Client: What is the target, and where does the binder sit?

Consultant: It is a death-on-curing family toxin from a type II toxin-antitoxin system in Pseudomonadota. The site is a helical surface bordered by loops, mixing nonpolar and charged side chains.

Client: The target sequence is: MHHKIETVEVEGNWYNTEKATDFVVSSFKELSIEEISNINKSYGGSHTLTDEIGTILANMSYRENFYDKIAVAIRDIAGRHLFNDGNKRTAQTVVEQLVNKNNMNLSPVQIRKVIDDVATGKLREIEDISRALKYEK

The starting nanobody, numbered sequentially like the target, is: QVQLVESGGGLVQAGGSLRLSCTASGRLSSKYIMAWFRQAPGKEREFLATVLWGRVTFYYMDSVKGRFTISRDKGKNTVYLQMDSLKPEDTAVYYCTAGEPDGTSFAYWGQGTQVTVSS

Co-folded model of the target and the binder:
């Protein structure tokens, strides 16, 4: 079975390092900039933040495992107060949708607890946020 | 300091192809994330695609998936955007950008290169 690869290359990996190939496999199912923006608008946000949301997607793409990617989303949305309003609710819904799209098991209550800890500054580093998501209930 | 220069823009007929280049000067570490944005007249900037400089990890927005392909020549400090099956809706100024991992914005922007797709 072949997976369609959008583009993946790490030095010493599966394809030619001098150019991208059609054999990119995305094992992580993402949300679009529009989907994230629309989630925030539903919670009272009023800005289009295409550049900033693009940065979040890029920061997530740098991480390899699911929990690190989710930790980035929480840090960048809730911890950095990305939007003018609705940051915690936006982070909650974004993470819940990513959990569902990627067939992961992470309860809404645990997600909320971690988001609250990030928003108040109790958790700051990706490694700590990821650990809290993975191991703490 | 990183300076980015885009080139390769121009006029092309719908259905045609074009390859953009983005050459970095200065110190570009393997940690930097590079991205392509575009801005059509009267519209906000649109994030298109990203590549991690030290690895070839690519992300594409749905509007360009399957039509645009990023490649990299590490020896020339250059990222390419191959654009196929171009549509009039792809008409825009295309920007190459770069930022540090885990940053809040792309700090370095090129001057932009105009792509015009005629019907």
């Amino acid at each position: 079975m072949h997976h369609k690869i959008e583009t993946v290359e790490v030095e010493g990996n599966w394809y030619n390092t001098e150019k991208a190939t059609d054999f990119v496999v995305s094992s992580f199912k993402e949300l679009s900039i529009e989907e994230i923006s629309n989630i925030n608008k539903s919670y009272g946000g009023s800005h289009t933040l295409t550049d900033e949301i693009g940065t979040i997607l890029a920061n997530m793409s740098y991480r390899e495992n699911f929990y690190d990617k989710i930790a980035v989303a929480i840090r960048d949305i809730a911890g950095r107060h990305l939007f003018n309003d609705g940051n915690k609710r936006t982070a909650q819904t974004v993470v819940e949708q990513l959990v569902n799209k990627n067939n992961m098991n992470l309860s809404p209550v645990q997600i909320r607890k971690v988001i609250d800890d990030v928003a108040t500054g109790k958790l700051r580093e990706i490694e700590d946020i990821s650990r809290a998501l993975k191991y703490e209930k | 300091q990183v300076q980015l220069v885009e080139s390769g823009g121009g006029l092309v007929q719908a259905g045609g192809s074009l390859r953009l280049s983005c050459t970095a000067s200065g110190r570009l570490s393997s940690k930097y994330i590079m991205a392509w944005f575009r801005q059509a007249p009267g519209k906000e900037r649109e994030f298109l695609a990203t590549v991690l400089w030290g690895r070839v990890t690519f992300y594409y927005m749905d509007s360009v998936k399957g039509r645009f392909t990023i490649s990299r020549d590490k020896g020339k400090n250059t990222v390419y955007l191959q654009m196929d099956s171009l549509k009039p809706e792809d008409t825009a100024v295309y920007y190459c950008t770069a930022g540090e991992p885990d940053g809040t914005s792309f700090a370095y922007w090129g001057q932009g290169t105009q792509v015009t797709v005629s019907s």

Consultant: Every structure and binding effect here is computed, and however reasonable, none is measured.

Client: What does the mutation F58Y do? The binder's Phe58, in CDR2, rests against the target's Thr7.

Consultant: It is predicted to be neutral, so the starting design remains the baseline, our best so far. The pose shifts and the tyrosine only grazes the target's Val25, suggesting the added hydroxyl finds nothing useful to do.

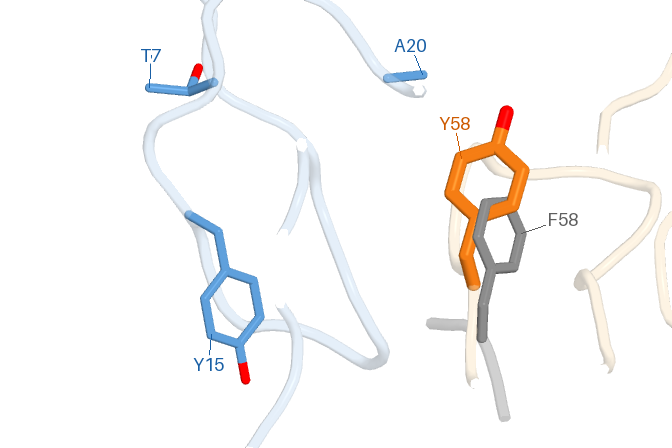
F58Y near the target's Thr7, Tyr15 and Ala20, with the old side chain gray, the new one orange and target residues blue. Each close-up shows one of several predicted models, with close polar atoms joined by dashes; some don't hold up in repeat predictions, and the text doesn't count them.

Client: And T50N? This CDR2 threonine just brushes the target's Ala58 and Ser61.

Consultant: That is expected to hurt. The candidate has no reliable pose, so contacts cannot explain it. Perhaps a more polar, differently shaped amide suits this spot poorly.

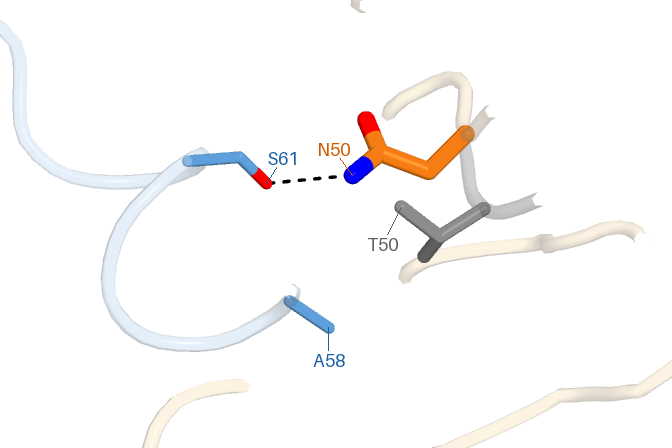
T50N beside the target's Ala58 and Ser61.

Client: What about D102N, in CDR3? The binder's Asp102 forms salt bridges with the target's Arg63 and Arg75, packs against Arg75, and makes backbone hydrogen bonds with Asn59 and Arg80.

Consultant: The mutation is predicted to be deleterious, and the pose becomes uncertain. Asparagine keeps roughly the same shape but drops the negative charge, which those arginines probably need.

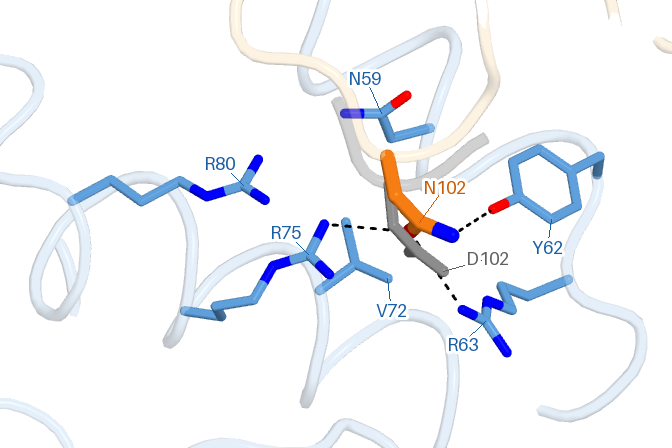
D102N among the target's Asn59, Arg63, Arg75 and Arg80.

Client: How does F106D fare? That CDR3 phenylalanine lies against the target's Thr55.

Consultant: The modelled interface deteriorates sharply, leaving no trustworthy pose. A likely cause is trading a broad nonpolar ring for a carboxylate, which is costly to bury and may be repelled by the target's nearby Asp51.

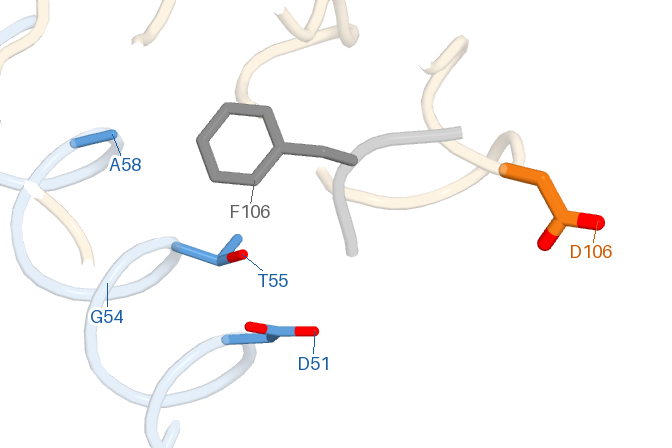
F106D laid onto the baseline pose, with the target's Asp51, Gly54, Thr55 and Ala58.

Client: Take T57S+Y59F, both in CDR2. The binder's Thr57 has no consistent contact, while its Tyr59 hydrogen bonds to the target's Glu30 and packs against Glu30 and Leu57.

Consultant: Together they are predicted to be neutral and are not kept. In a shifted pose, the serine still lacks a stable partner, and the phenylalanine meets the target's Glu30 and Ser61. The binder's Ile33 moves from the target's Ala58 to Tyr62. New packing may offset the lost hydrogen bond.

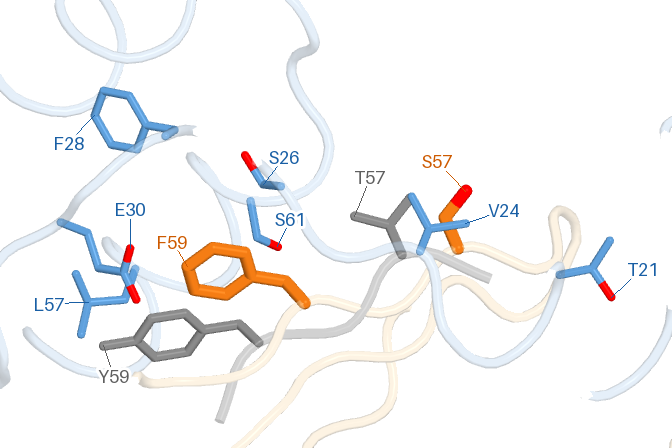
T57S+Y59F with the target's Phe28, Glu30, Leu57 and Ser61.

Client: What of F58W+D102T? It replaces the ring on the target's Thr7 and the aspartate bridging its Arg63 and Arg75.

Consultant: The pair is expected to hurt badly, and the binder cannot be placed with confidence. I suspect the lost charge, though this candidate cannot separate that from the bulkier ring.

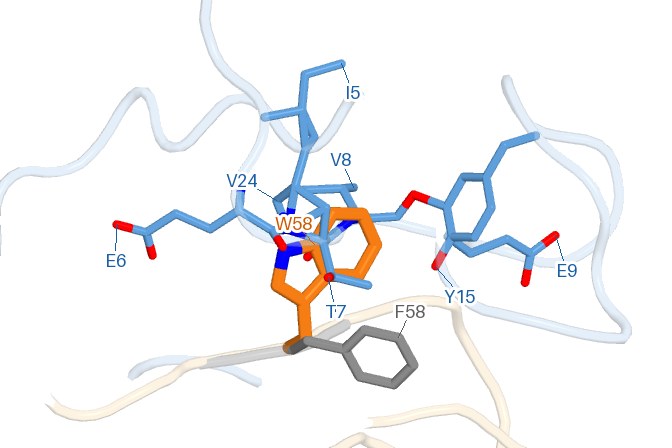
F58W from F58W+D102T, laid onto the baseline pose near the target's Glu6, Thr7 and Val24.

Client: And D102S+G103H? Besides that aspartate, it changes the binder's Gly103, which makes backbone hydrogen bonds with the target's Asn59 and Arg80.

Consultant: This is predicted to be strongly deleterious, with no dependable pose. Serine cannot form the salt bridges, and histidine may crowd a backbone that approaches the target closely. Either could contribute.

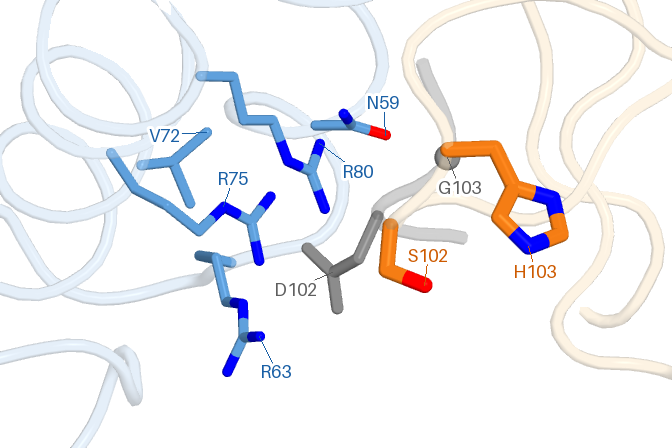
D102S+G103H laid onto the baseline pose, with the target's Asn59, Arg63, Arg75 and Arg80.

Client: What happens with G54V+Y59R? The binder's Gly54, in CDR2, has no lasting contact, and its Tyr59 lies on the target's Glu30 and Leu57.

Consultant: The modelled interface deteriorates, and no clear pose emerges. Arginine could in principle pair with the target's Glu30, but it gives up the aromatic ring, while valine may strain the loop. Neither can be blamed individually.

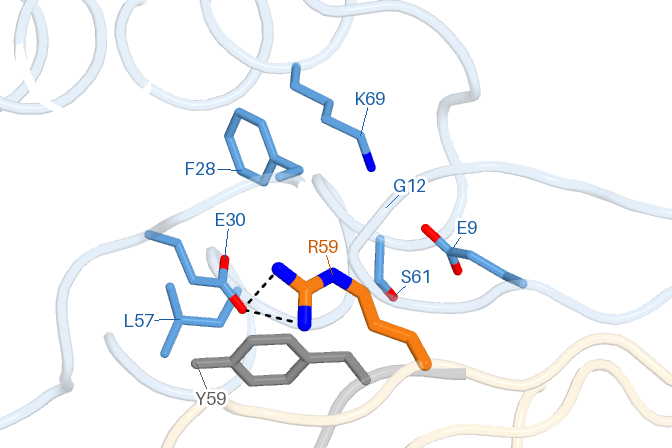
Y59R from G54V+Y59R, near the target's Phe28, Glu30 and Leu57.

Client: What about D102T alone, replacing the partner of the target's Arg63 and Arg75?

Consultant: A large deleterious effect is predicted, again without a credible pose. Threonine, presumably because it is uncharged, is therefore enough to account for the F58W+D102T result, leaving the tryptophan's effect unknown.

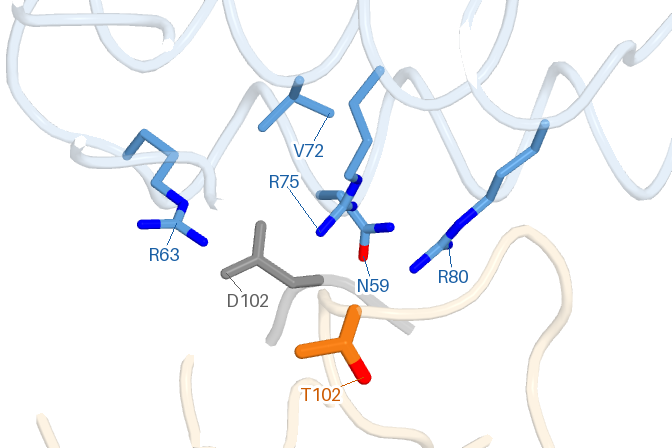
D102T among the target's Asn59, Arg63, Arg75 and Arg80.

Client: Consider L52I+G99M. The binder's Leu52, in CDR2, packs against the target's Tyr62, and its Gly99, in CDR3, touches nothing consistently.

Consultant: The modelled interface improves, and this becomes the baseline. The isoleucine stays on the target's Tyr62, while the methionine reaches Thr55. As the pose shifts, the binder's Ile33 also meets that tyrosine, and its Arg45 gains a backbone hydrogen bond with the target's Thr50. Fuller nonpolar packing is a plausible reason, but the credit cannot be split between the mutations.

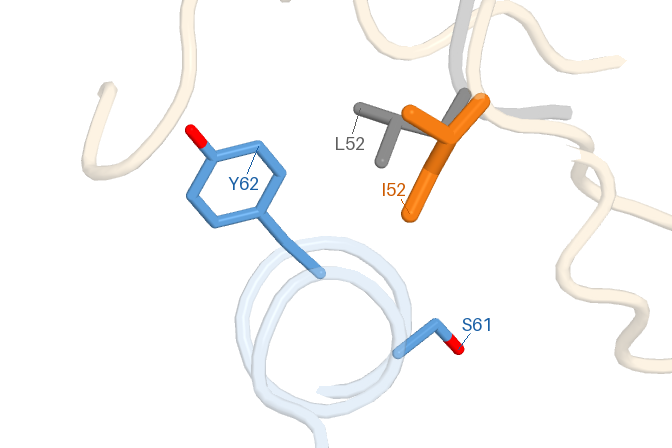
L52I from L52I+G99M, beside the target's Ser61 and Tyr62.

Client: On that baseline, what does T50V do? The binder's threonine now only skims the target's Ser61.

Consultant: It is expected to make little difference and is left out. The pose adjusts, with the valine against the target's Ala58 and the binder's Ile52 reaching Ser61. Valine shares threonine's branched shape and asparagine does not, so shape may matter more here than the hydroxyl.

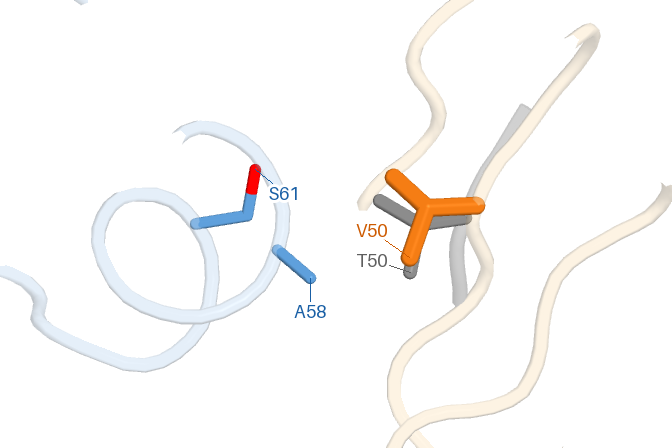
T50V beside the target's Ala58 and Ser61.

Client: And I52V+V56I? The binder's Ile52 sits on the target's Tyr62, while its Val56, also in CDR2, has no regular partner.

Consultant: The prediction is neutral, so the baseline stands. In a shifted pose, the new valine touches the target's Ser61 and Tyr62, and the new isoleucine reaches Phe23, but the binder's Glu44 leaves the target's Thr48. These gains and losses may cancel.

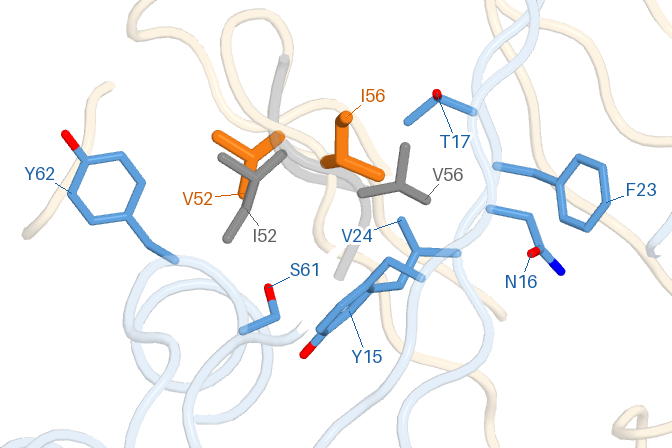
I52V+V56I with the target's Phe23, Val24, Ser61 and Tyr62.

Client: What about T57S by itself? The binder's Thr57 makes only glancing contact with the target's Ser61.

Consultant: It is predicted to be beneficial and joins L52I+G99M in the baseline. The serine's contact is just as faint, although the binder's Thr50 now packs against the target's Ala58. The contacts offer little explanation; losing a methyl group may let CDR2 settle differently.

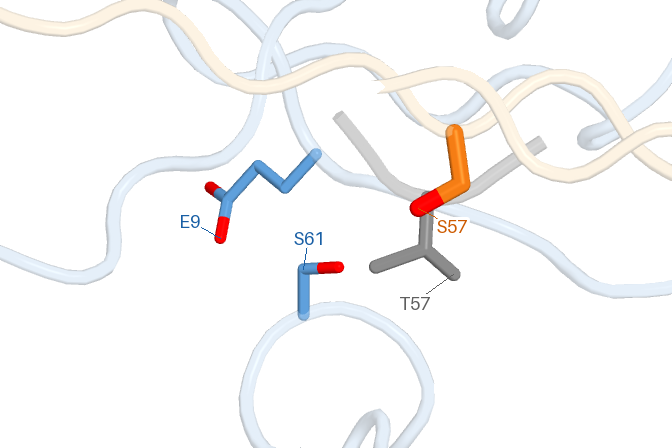
T57S with the target's Glu9 and Ser61.

Client: How about P101W? This CDR3 proline leans on the target's Tyr62.

Consultant: Expect it to hurt considerably. The tryptophan touches the target's Tyr62 and Arg63, but the binder's Arg55 loses its packing on Tyr62, and its Asp102 no longer packs on Arg75. The large ring seems to disturb its neighbours, and proline's constraint on the backbone is gone.

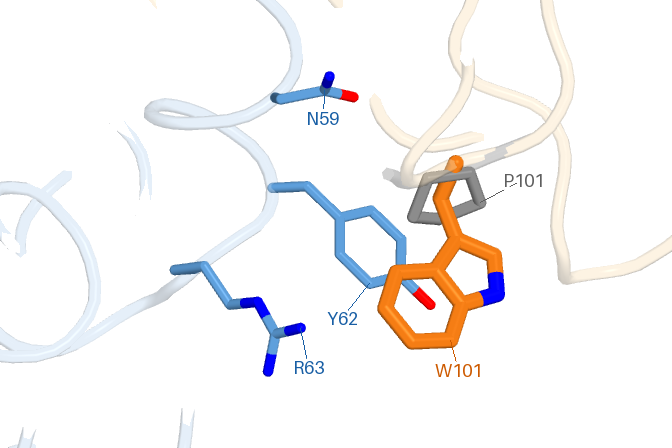
P101W beside the target's Asn59, Tyr62 and Arg63.

Client: And Y59F alone? In this baseline, the binder's Tyr59 packs against the target's Glu30 without a hydrogen bond.

Consultant: The mutation is expected to help and is carried forward. The phenylalanine touches the target's Glu30 and Ser61. The binder's Thr50 moves from the target's Ala58 to Ser61, its Val56 gains Phe23 and its Phe106 gains Thr55. Meanwhile, its Phe47 and Met61 lose the target's Gly54 and Leu57, respectively.

With its bond to the glutamate already gone, the hydroxyl may have become a burden. T57S+Y59F is predicted to be neutral in the starting design, so the benefit appears to depend on L52I+G99M.

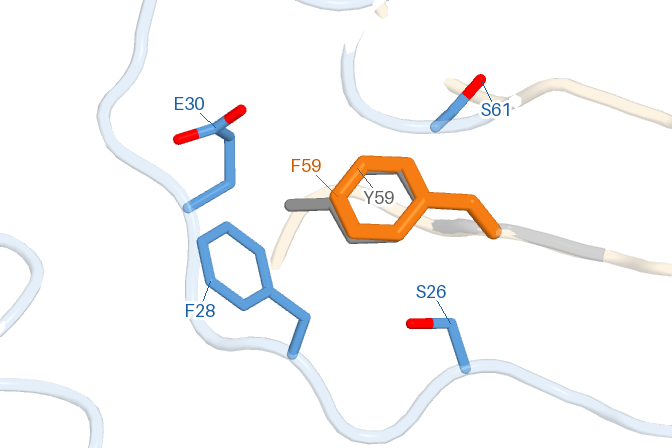
Y59F near the target's Ser26, Phe28, Glu30 and Ser61, with the old binder laid onto the new pose.

Client: What does P101T do to the proline resting on the target's Tyr62?

Consultant: The modelled interface deteriorates markedly, so the proline stays. Threonine still touches the tyrosine, but the pose shifts. The binder's Phe47 moves from the target's Ala58 to Gly54, its Phe37 loses that glycine, and its Thr50 loses a hydrogen bond to Ser61. Since both small and large replacements are predicted to hurt, proline's rigidity probably matters.

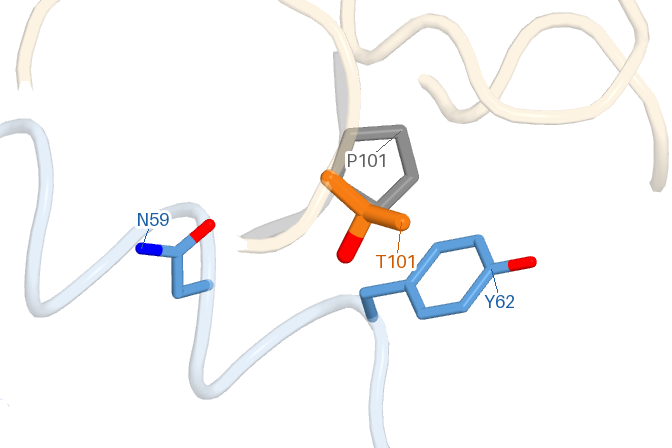
P101T beside the target's Asn59 and Tyr62.

Client: And D102W? The binder's aspartate still bridges the target's Arg63 and Arg75.

Consultant: It is predicted to be severely deleterious, with no convincing pose. Aromatic rings can stack against arginines, but that apparently cannot replace the negative charge, which every substitution tried here removes.

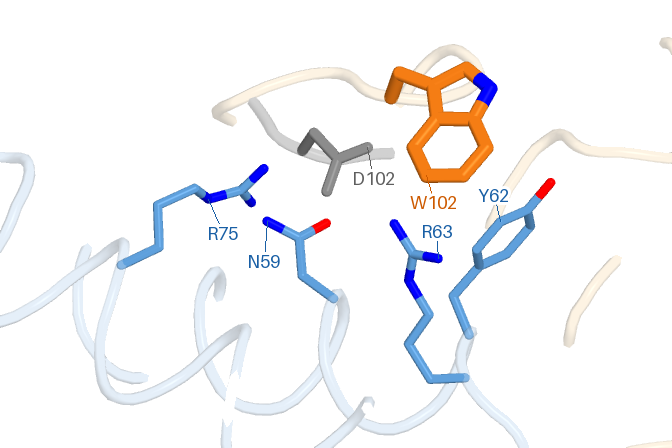
D102W with the target's Asn59, Tyr62, Arg63 and Arg75.

Client: Which design is best overall?

Consultant: The one carrying L52I+T57S+Y59F+G99M. It has a confidently modelled interface and is predicted to be far better than the start.

Its sequence is: QVQLVESGGGLVQAGGSLRLSCTASGRLSSKYIMAWFRQAPGKEREFLATVIWGRVSFFYMDSVKGRFTISRDKGKNTVYLQMDSLKPEDTAVYYCTAMEPDGTSFAYWGQGTQVTVSS

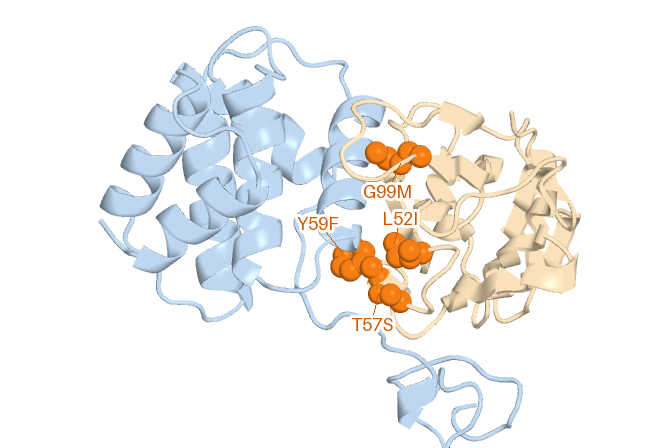
The final complex, with the target pale blue, the binder pale orange and the side chains that differ from the start as orange spheres.

Client: So what does this target want from a binder?

Consultant: The predictions favor a negative charge at binder position 102, facing the target's Arg63 and Arg75, with a rigid proline at 101. Glycine at 103 hydrogen bonds to the target's Asn59, though it is never varied alone.

They also favor nonpolar cover for the target's helical face: the binder's Met99 and Phe106 on Thr55, and its Ile33 and Ile52 on Tyr62. In CDR2, they prefer a small branched residue at 50, serine at 57 and, in this setting, phenylalanine at 59 against the target's Glu30 and Ser61.

In the final model, the binder's Val56 and Phe58 pair backbone to backbone with the target's loop at Val24, while its Arg45 and Arg55 form salt bridges with the target's Asp51 and Glu64, respectively. These contacts are not tested in isolation.

The predictions argue against neutralizing the binder's Asp102, replacing its Pro101, or placing aspartate at 106 or asparagine at 50.